Q: What surface of the target, the tagatose-specific PTS transporter subunit IIA-TPr from Enterobacteriaceae, does this minibinder cover? Here are the sequences.

Target: MLEILAGDIPLPAGEEPQPAPQFDEEATFTLRNPHGLHARPSAVLVKAVKQWRSQIRVENLDTRSAIVDAKNLMRVVSLGAKQGHRLHFMASGNDAQQALKAIGDAFNAGLGEIAAQPQQVSQEAVKTKRSWLSRIFS

Starting binder: SNYFLAAAVEFYMGELMDFPEARRFFRELVRRFGLSEEELGRLIFEFMEREMELFFEFYMAESEREKRRVLREIMRRFRRFVREERRRQ

Structure prediction before any mutation:
């Protein structure tokens, strides 16, 4: 039925409609990272997702993004996620429930960035790996 | 836009510089081709834009042996990239 309707209506160039995702489990998590889902939190998230056999897809509810493969780094980056945005995950497979729990745990842990640090030592945080160039040019 | 690329360069190059062979490779490359800091930075930006998946593979590697295998591939491709950029000039 859906194929017949899609065959009758030409699709716009450049944006193909996605079929409705089929999933066994779903969950929504709010991004807390102050600088959004940039390179580090994106890589941490994708690494957590790739540990599971389930197909896992994600969309940004606040930008109304396309639904993308959560195991693909550049697709995840394309979500344009900023602090406060809600990311909706859809998982299909035998380990789907465990996968979504682990993803939620990764969000709660701050995706490698938001680990609560007592207001210590911002000087020390500022010094870590500030410029890779200085390690080459001394 | 390029905000992500700039952040990715800082992140992945920071990870690479923890490896002594990477530090040695870049120092030797800079010396061999006479690269300024600005020139190396530009070359890394252009290279990573084209090879982002390779840097992600390096990050994803499950062991230091695998990380070093991917690191060697990054170094090999970057040398080729620099050599070809110099030929055009």
């Amino acid at each position: 039925m859906l194929e017949i309707l899609a065959g009758d209506i030409p699709l716009p160039a450049g944006e193909e409609p996605q079929p409705a995702p089929q999933f066994d489990e779903e969950a929504t998590f709010t991004l807390r990272n102050p600088h959004g889902l940039h390179a580090r939190p994106s890589a941490v998230l994708v690494k957590a997702v790739k540990q599971w056999r389930s197909q896992i897809r994600v969309e940004n509810l606040d930008t109304r993004s396309a639904i993308v493969d959560a195991k693909n780094l550049m697709r995840v980056v394309s979500l344009g996620a900023k602090q406060g945005h809600r990311l909706h995950f859809m998982a299909s497979g035998n380990d789907a429930q465990q996968a979504l729990k682990a993803i939620g745990d990764a969000f709660n842990a701050g995706l490698g960035e938001i680990a609560a640090q007592p207001q210590q030592v911002s000087q020390e945080a500022v010094k870590t790996k500030r410029s890779w160039l200085s390690r080459i040019f001394s | 836009s390029n905000y992500f690329l700039a952040a990715a360069v800082e992140f992945y190059m920071g990870e690479l510089m923890d490896f002594p062979e990477a530090r040695r490779f870049f120092r030797e490359l800079v010396r061999r081709f006479g690269l300024s800091e600005e020139e190396l930075g530009r070359l890394i930006f252009e290279f990573m834009e084209r090879e982002m998946e390779l840097f992600f593979e390096f990050y994803m590697a499950e062991s230091e042996r695998e990380k070093r295998r991917v690191l060697r591939e990054i170094m090999r491709r970057f040398r080729r990239f620099v050599r070809e950029e110099r030929r055009r000039q």

A: It covers two mostly helical regions of the target. One combines His38 to Lys50 with a stretch around Leu73 and Met74. The other, near the C-terminus, presents hydrophobic Trp132, Leu133, Ile136 and Phe137 alongside Arg135. All structures and binding effects discussed here are computed, not measured.

Q: The first round puts aspartate in place of the binder's Glu37. What happens?

A: Predicted binding is weaker. Glu37, in the third helix, rests against the target's Phe137. Aspartate keeps the charge but is one carbon shorter, so it may lose that reach, though the variant cannot be placed reliably. The starting design remains the current lead.

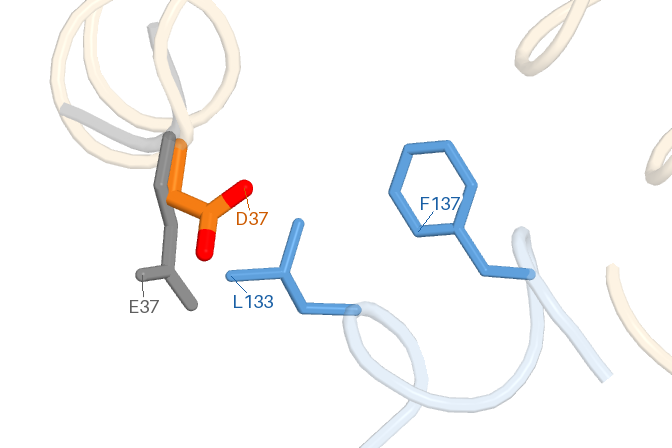
Aspartate in place of Glu37 near target Leu133 and Phe137, with the old side chain gray, the new one orange and target residues blue. Each close-up shows one of several predicted models, with close polar atoms joined by dashes; the discussion ignores those that don't recur across predictions.

Q: What about leucine in place of Tyr12, glycine in place of Ser36 and tyrosine in place of Phe45?

A: Predicted affinity rises, and all three are carried forward. Tyr12 only grazes the target's Ala43 and Leu73, and leucine makes no lasting contact. Loop position 36 brushes target Phe137 before and after, while position 45 has no consistent partner. These contacts don't explain the gain, although elsewhere binder Val30 reaches target Ile136 and binder Met60 trades target Lys50 for Ala43 and Val46.

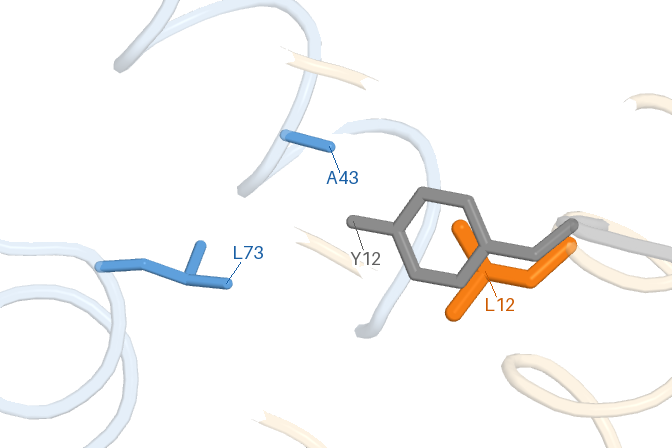
Leucine in place of Tyr12, with target Ala43 and Leu73.

Q: And tryptophan in place of Leu40?

A: This is expected to be a much weaker binder. Leu40, in the third helix, nestles among the target's Trp132, Ile136 and Phe137. The variant has no dependable binding arrangement, probably because tryptophan's double ring crowds that hydrophobic cluster. Leucine stays.

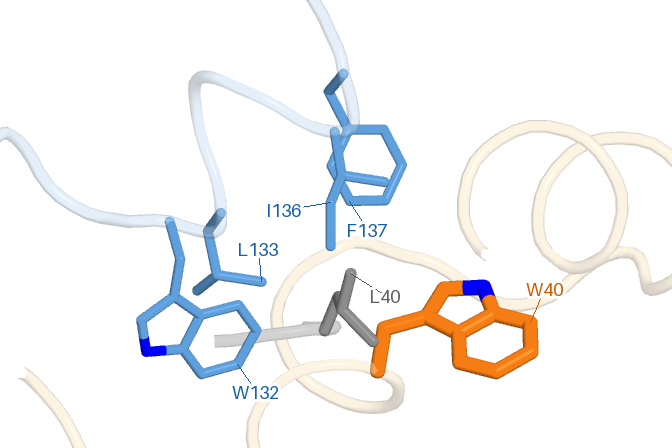
Tryptophan in place of Leu40, with target Trp132, Leu133, Ile136 and Phe137.

Q: How does leucine in place of Ala7, with aspartate in place of Phe11, fare?

A: Predicted affinity falls sharply, and neither is kept. In the first helix, Ala7 skims the target's His38 and Ala39, while Phe11 lies against its Arg40 and Ala43. Added bulk at 7 or a charge replacing the ring at 11 could be responsible, but the variant's placement is too uncertain to say.

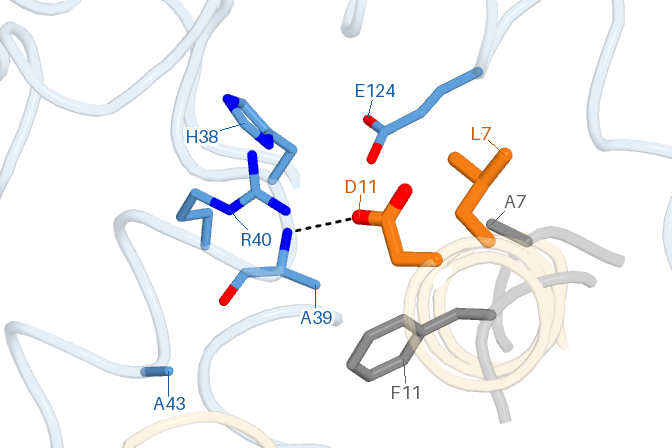
Aspartate in place of Phe11 and leucine in place of Ala7, with target His38, Ala39, Arg40 and Ala43.

Q: The next round has phenylalanine in place of Met17, isoleucine in place of Arg27 and leucine in place of Met60. The result?

A: Predicted binding is far weaker, with no trustworthy complex, so the current lead stands. Met17 and Arg27 both touch the target's Ile136 and hydrogen-bond with its Arg135, and Met17 also meets Trp132. Met60 covers target Ala43, Val46 and Lys47. Three long, flexible side chains become stiffer or branched, and any of them might fit poorly.

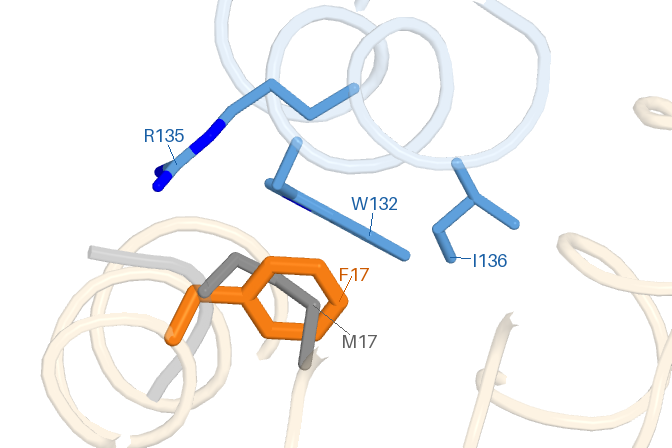
Phenylalanine in place of Met17, with target Trp132, Arg135 and Ile136.

Q: What does methionine in place of Phe4 do?

A: It is expected to reduce affinity greatly and is dropped. Phe4, early in the first helix, sits against the target's His38, Ala39 and Val77. Methionine is also hydrophobic, yet the variant finds no convincing position, which suggests that the flat, rigid ring matters.

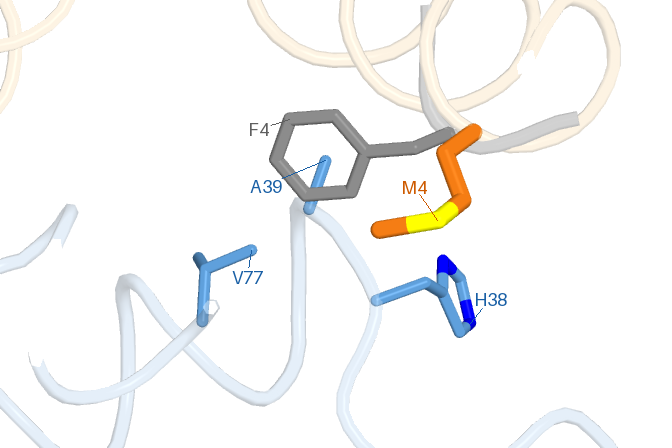
Methionine in place of Phe4, laid onto the earlier design's pose, with target His38, Ala39 and Val77.

Q: And proline in place of Tyr3, with valine in place of Phe11?

A: The pair is expected to be a far weaker binder, so both are set aside. Tyr3 contacts the target's His38, and Phe11 its Arg40 and Ala43. Both rings go, and proline could also disturb the start of the helix. The modelled complex is unreliable, and the two effects cannot be separated.

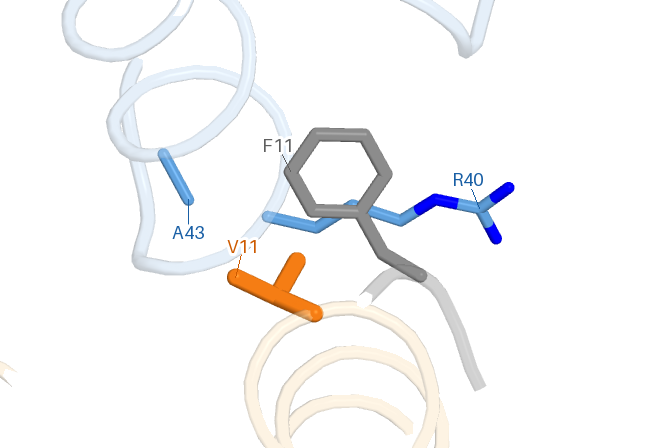
Valine in place of Phe11, with target Arg40 and Ala43.

Q: What about asparagine in place of Phe4?

A: Predicted affinity falls steeply, and phenylalanine stays. A small polar amide seems a poor substitute against the target's His38, Ala39 and Val77. As with methionine, no clear arrangement emerges, consistent with a need for the ring.

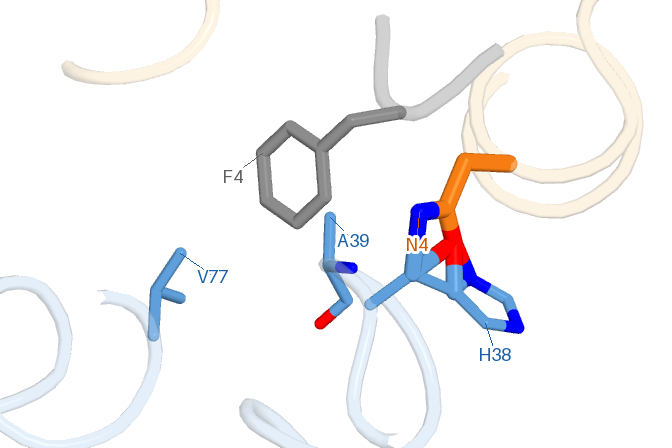
Asparagine in place of Phe4, with target His38, Ala39 and Val77.

Q: How about lysine in place of Glu37 and tyrosine in place of Phe56?

A: Predicted binding is much weaker, and the current lead is unchanged. Glu37 leans on the target's Phe137, and Phe56, in the third helix, on its Ala43 and Leu73. Reversing a charge or pushing a hydroxyl into a nonpolar patch might each be costly, but the new contacts are too uncertain to tell.

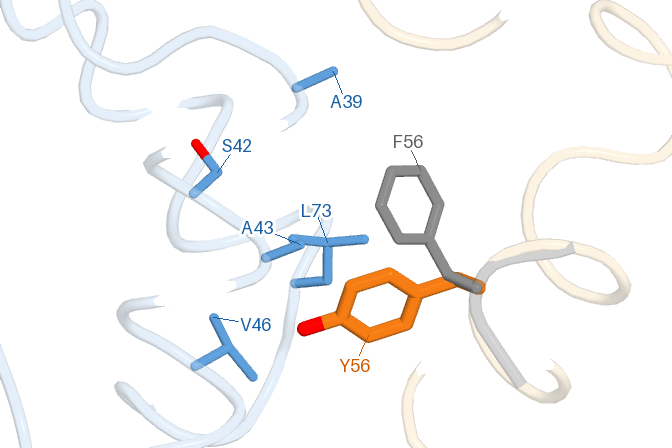
Tyrosine in place of Phe56, laid onto the earlier design's pose, with target Ala43, Val46 and Leu73.

Q: What comes of glutamine in place of Met52?

A: It is expected to enhance affinity greatly and joins the current lead. Met52, in the third helix, has no stable partner, whereas glutamine hydrogen-bonds to the backbone of the target's Lys71 and Leu73. Its amide can donate and accept hydrogen bonds, plausibly anchoring the helix. The binder also shifts: its Leu5, Ala8 and Glu10 gain target Arg75, Val77 and Ser131 respectively, while its Phe4 leaves target Ala39 and Val77.

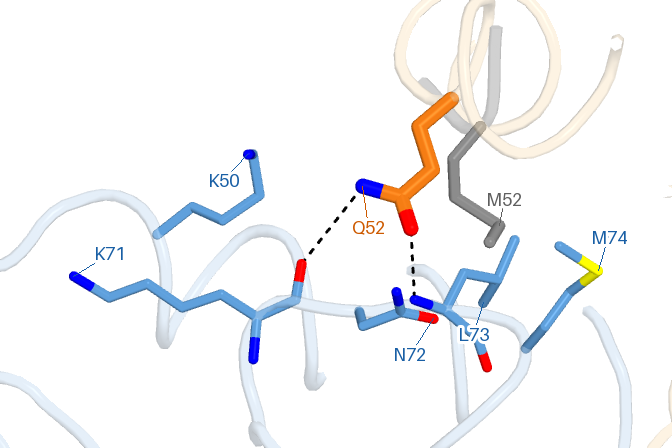
Glutamine in place of Met52, with the old binder laid onto the new pose, near target Lys71, Asn72 and Leu73.

Q: And leucine in place of Phe26, alanine in place of Ile44 and methionine in place of Gln52?

A: Predicted affinity falls a long way, so none is kept. Phe26 touches the target's Ile136 and Ile44 its Trp132, and both become smaller. Methionine cannot make Gln52's hydrogen bonds, which may explain much of the loss, though the variant's position is unresolved.

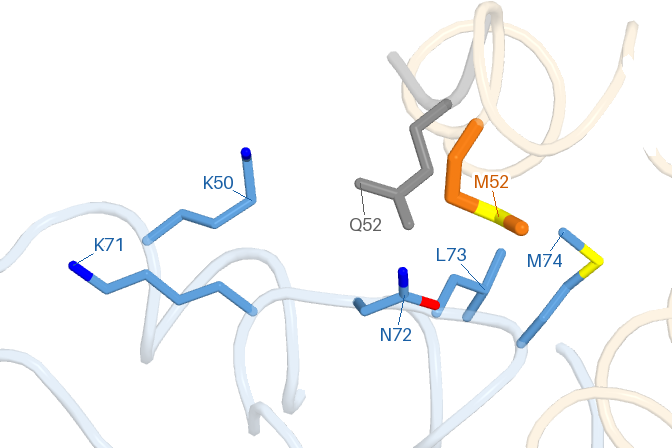
Methionine in place of Gln52, laid onto the earlier design's pose, with target Lys71, Asn72 and Leu73.

Q: What if methionine in place of Gln52 comes with leucine in place of Phe56?

A: This is expected to be a much weaker binder, and it is discarded. The amide that bonds to the target's backbone goes, as does the ring spanning target Ala43, Val46, Lys50 and Leu73. No credible complex results, and leucine cannot be judged apart from the loss of glutamine.

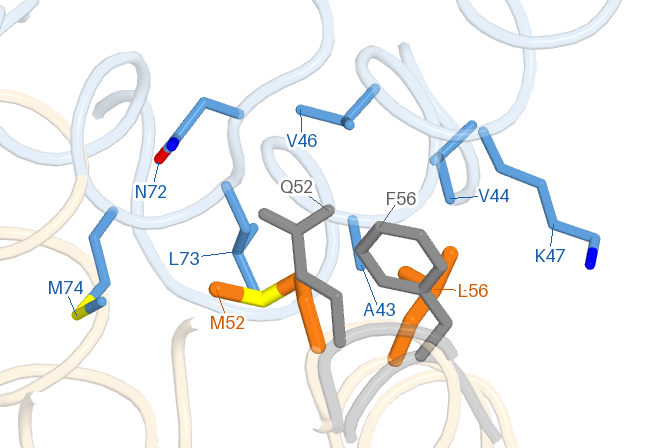
Leucine in place of Phe56 and methionine in place of Gln52, laid onto the earlier design's pose, with target Ala43, Val46 and Leu73.

Q: And valine in place of Met60?

A: Predicted binding is weaker, so methionine stays. Valine preserves a backbone hydrogen bond with the target's Arg40 but loses contact with its Ala43, Val44 and Lys47, probably for lack of length. Binder Gln52 also loses its bond to target Lys71, and binder Glu53 its salt bridge to target Lys47.

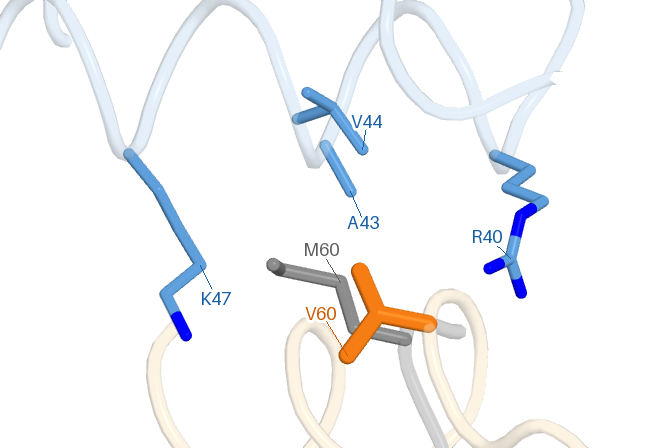
Valine in place of Met60, with target Arg40, Ala43, Val44 and Lys47.

Q: What does isoleucine in place of Phe56 do?

A: Predicted affinity rises markedly, giving a new current lead. Isoleucine keeps the target's Ala43 and Val46 while giving up its Lys50 and Leu73. The binder shifts, and its Glu53 switches salt-bridge partners from target Lys47 to Lys50. The more compact side chain may let the helix seat better despite touching less.

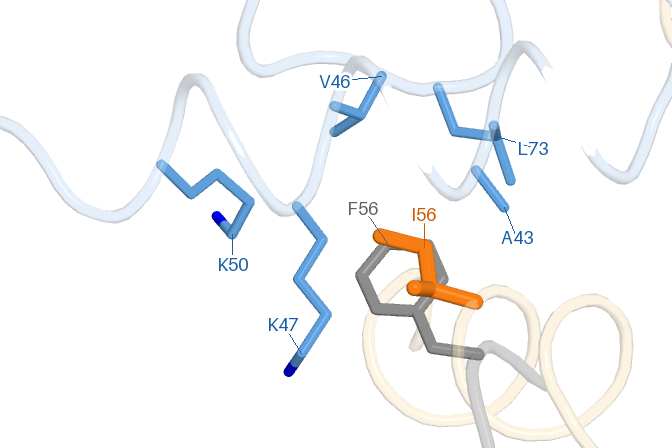
Isoleucine in place of Phe56, with target Ala43, Val46, Lys50 and Leu73.

Q: How about valine in place of Phe11, with histidine in place of Tyr59?

A: The pair is expected to enhance affinity, and both are carried forward. Valine keeps the target's His38 and Val77, which Phe11 now faces, and adds Ala39. Histidine retains target Ala39 and a backbone hydrogen bond with Arg40 but releases Ala43 and Leu73, and binder Ile56 picks up Leu73. Neither replacement can take sole credit. Valine's earlier setback came with proline and a different pose, so context probably matters.

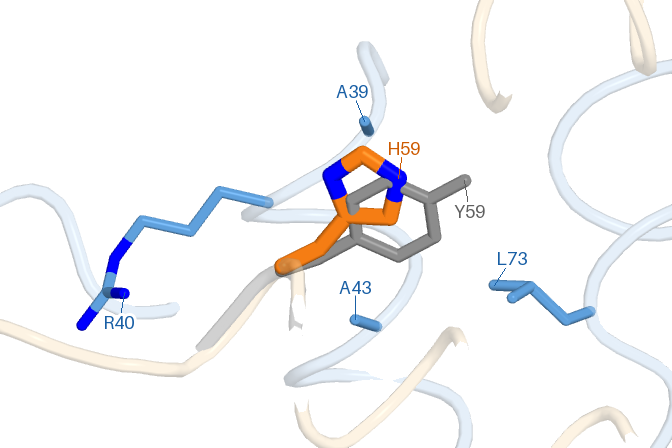
Histidine in place of Tyr59, with target Ala39, Arg40, Ala43 and Leu73.

Q: And asparagine in place of both Met13 and Glu37?

A: Predicted binding is weaker, and neither is adopted. Met13 touches the target's Trp132, and Glu37 its Leu133 and Phe137; neither asparagine holds a contact. The binder moves, gaining hydrogen bonds to target Asn72 and Arg75, but its Val9 and Glu10 lose contacts at target Trp132. Short polar side chains seem ill suited to this hydrophobic segment.

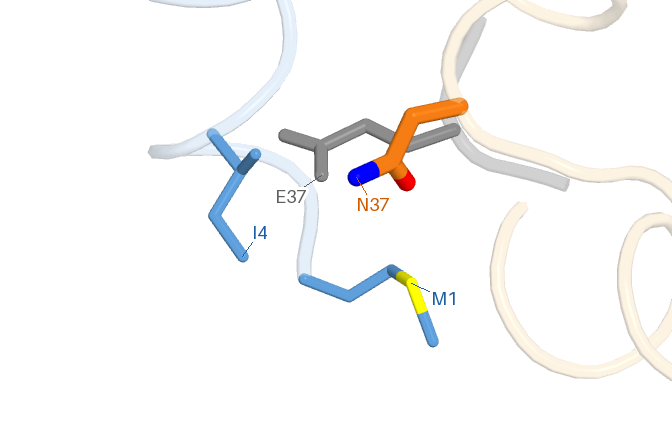
Asparagine in place of Glu37, with the old binder laid onto the new pose, near target Met1 and Ile4.

Q: What about phenylalanine in place of Met13, tyrosine in place of His59 and glutamate in place of Met60?

A: Predicted affinity falls, so the current lead holds. Phenylalanine still meets the target's Trp132, and tyrosine regains its Ala43 and Leu73. Glutamate forms a salt bridge with target Lys47 but abandons Ala43 and Val44. The charge pair may not repay the lost hydrophobic contact, though the other replacements could contribute.

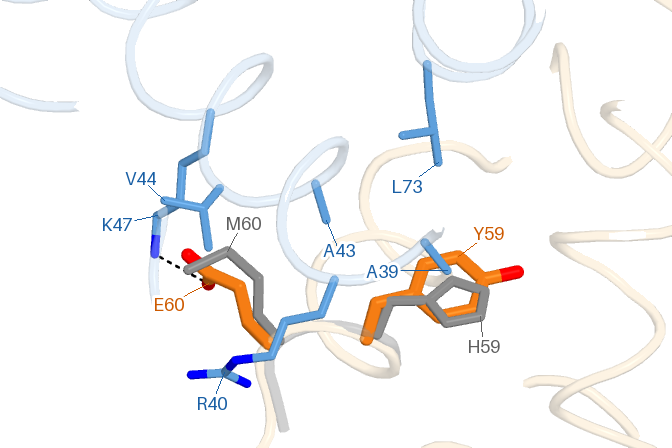
Glutamate in place of Met60 and tyrosine in place of His59, with target Ala43, Val44, Lys47 and Leu73.

Q: Which design comes out best overall?

A: The one carrying Val11, Leu12, Gly36, Tyr45, Gln52, Ile56 and His59. It is expected to be a far stronger binder than the start, and its interface is modelled with confidence.

Its sequence: SNYFLAAAVEVLMGELMDFPEARRFFRELVRRFGLGEEELGRLIYEFMEREQELFIEFHMAESEREKRRVLREIMRRFRRFVREERRRQ

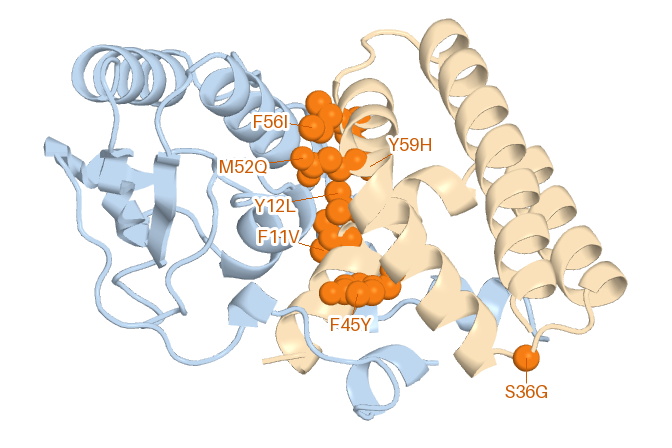
The whole final complex, with the target pale blue, the binder pale orange and side chains that differ from the start as orange spheres.

Q: So what does this target want from a binder?

A: The predictions favor hydrophobic coverage of both regions, with a precise polar anchor. The clearest gains come from binder Gln52, bonding to the backbone of target Lys71 and Leu73, and compact Ile56, against target Val46, Lys47 and Leu73. Nearby, binder Met60 supplies a long nonpolar side chain for target Ala43 and Val44, and binder Glu53 pairs with target Lys50. Binder Ala8, Val11 and Leu12 meet the patch around target Val77, though their separate contributions are untested.

Around the target's Trp132, Ile136 and Phe137, the predictions favor keeping binder Met13, Met17, Phe26, Leu40 and Ile44, plus the reach of Arg27 and Glu37. They argue against great bulk at binder position 40, shorter side chains at 37 and 60, and losing the amide at 52. They also argue against removing the ring at 4, although that evidence comes from before the binder shifts.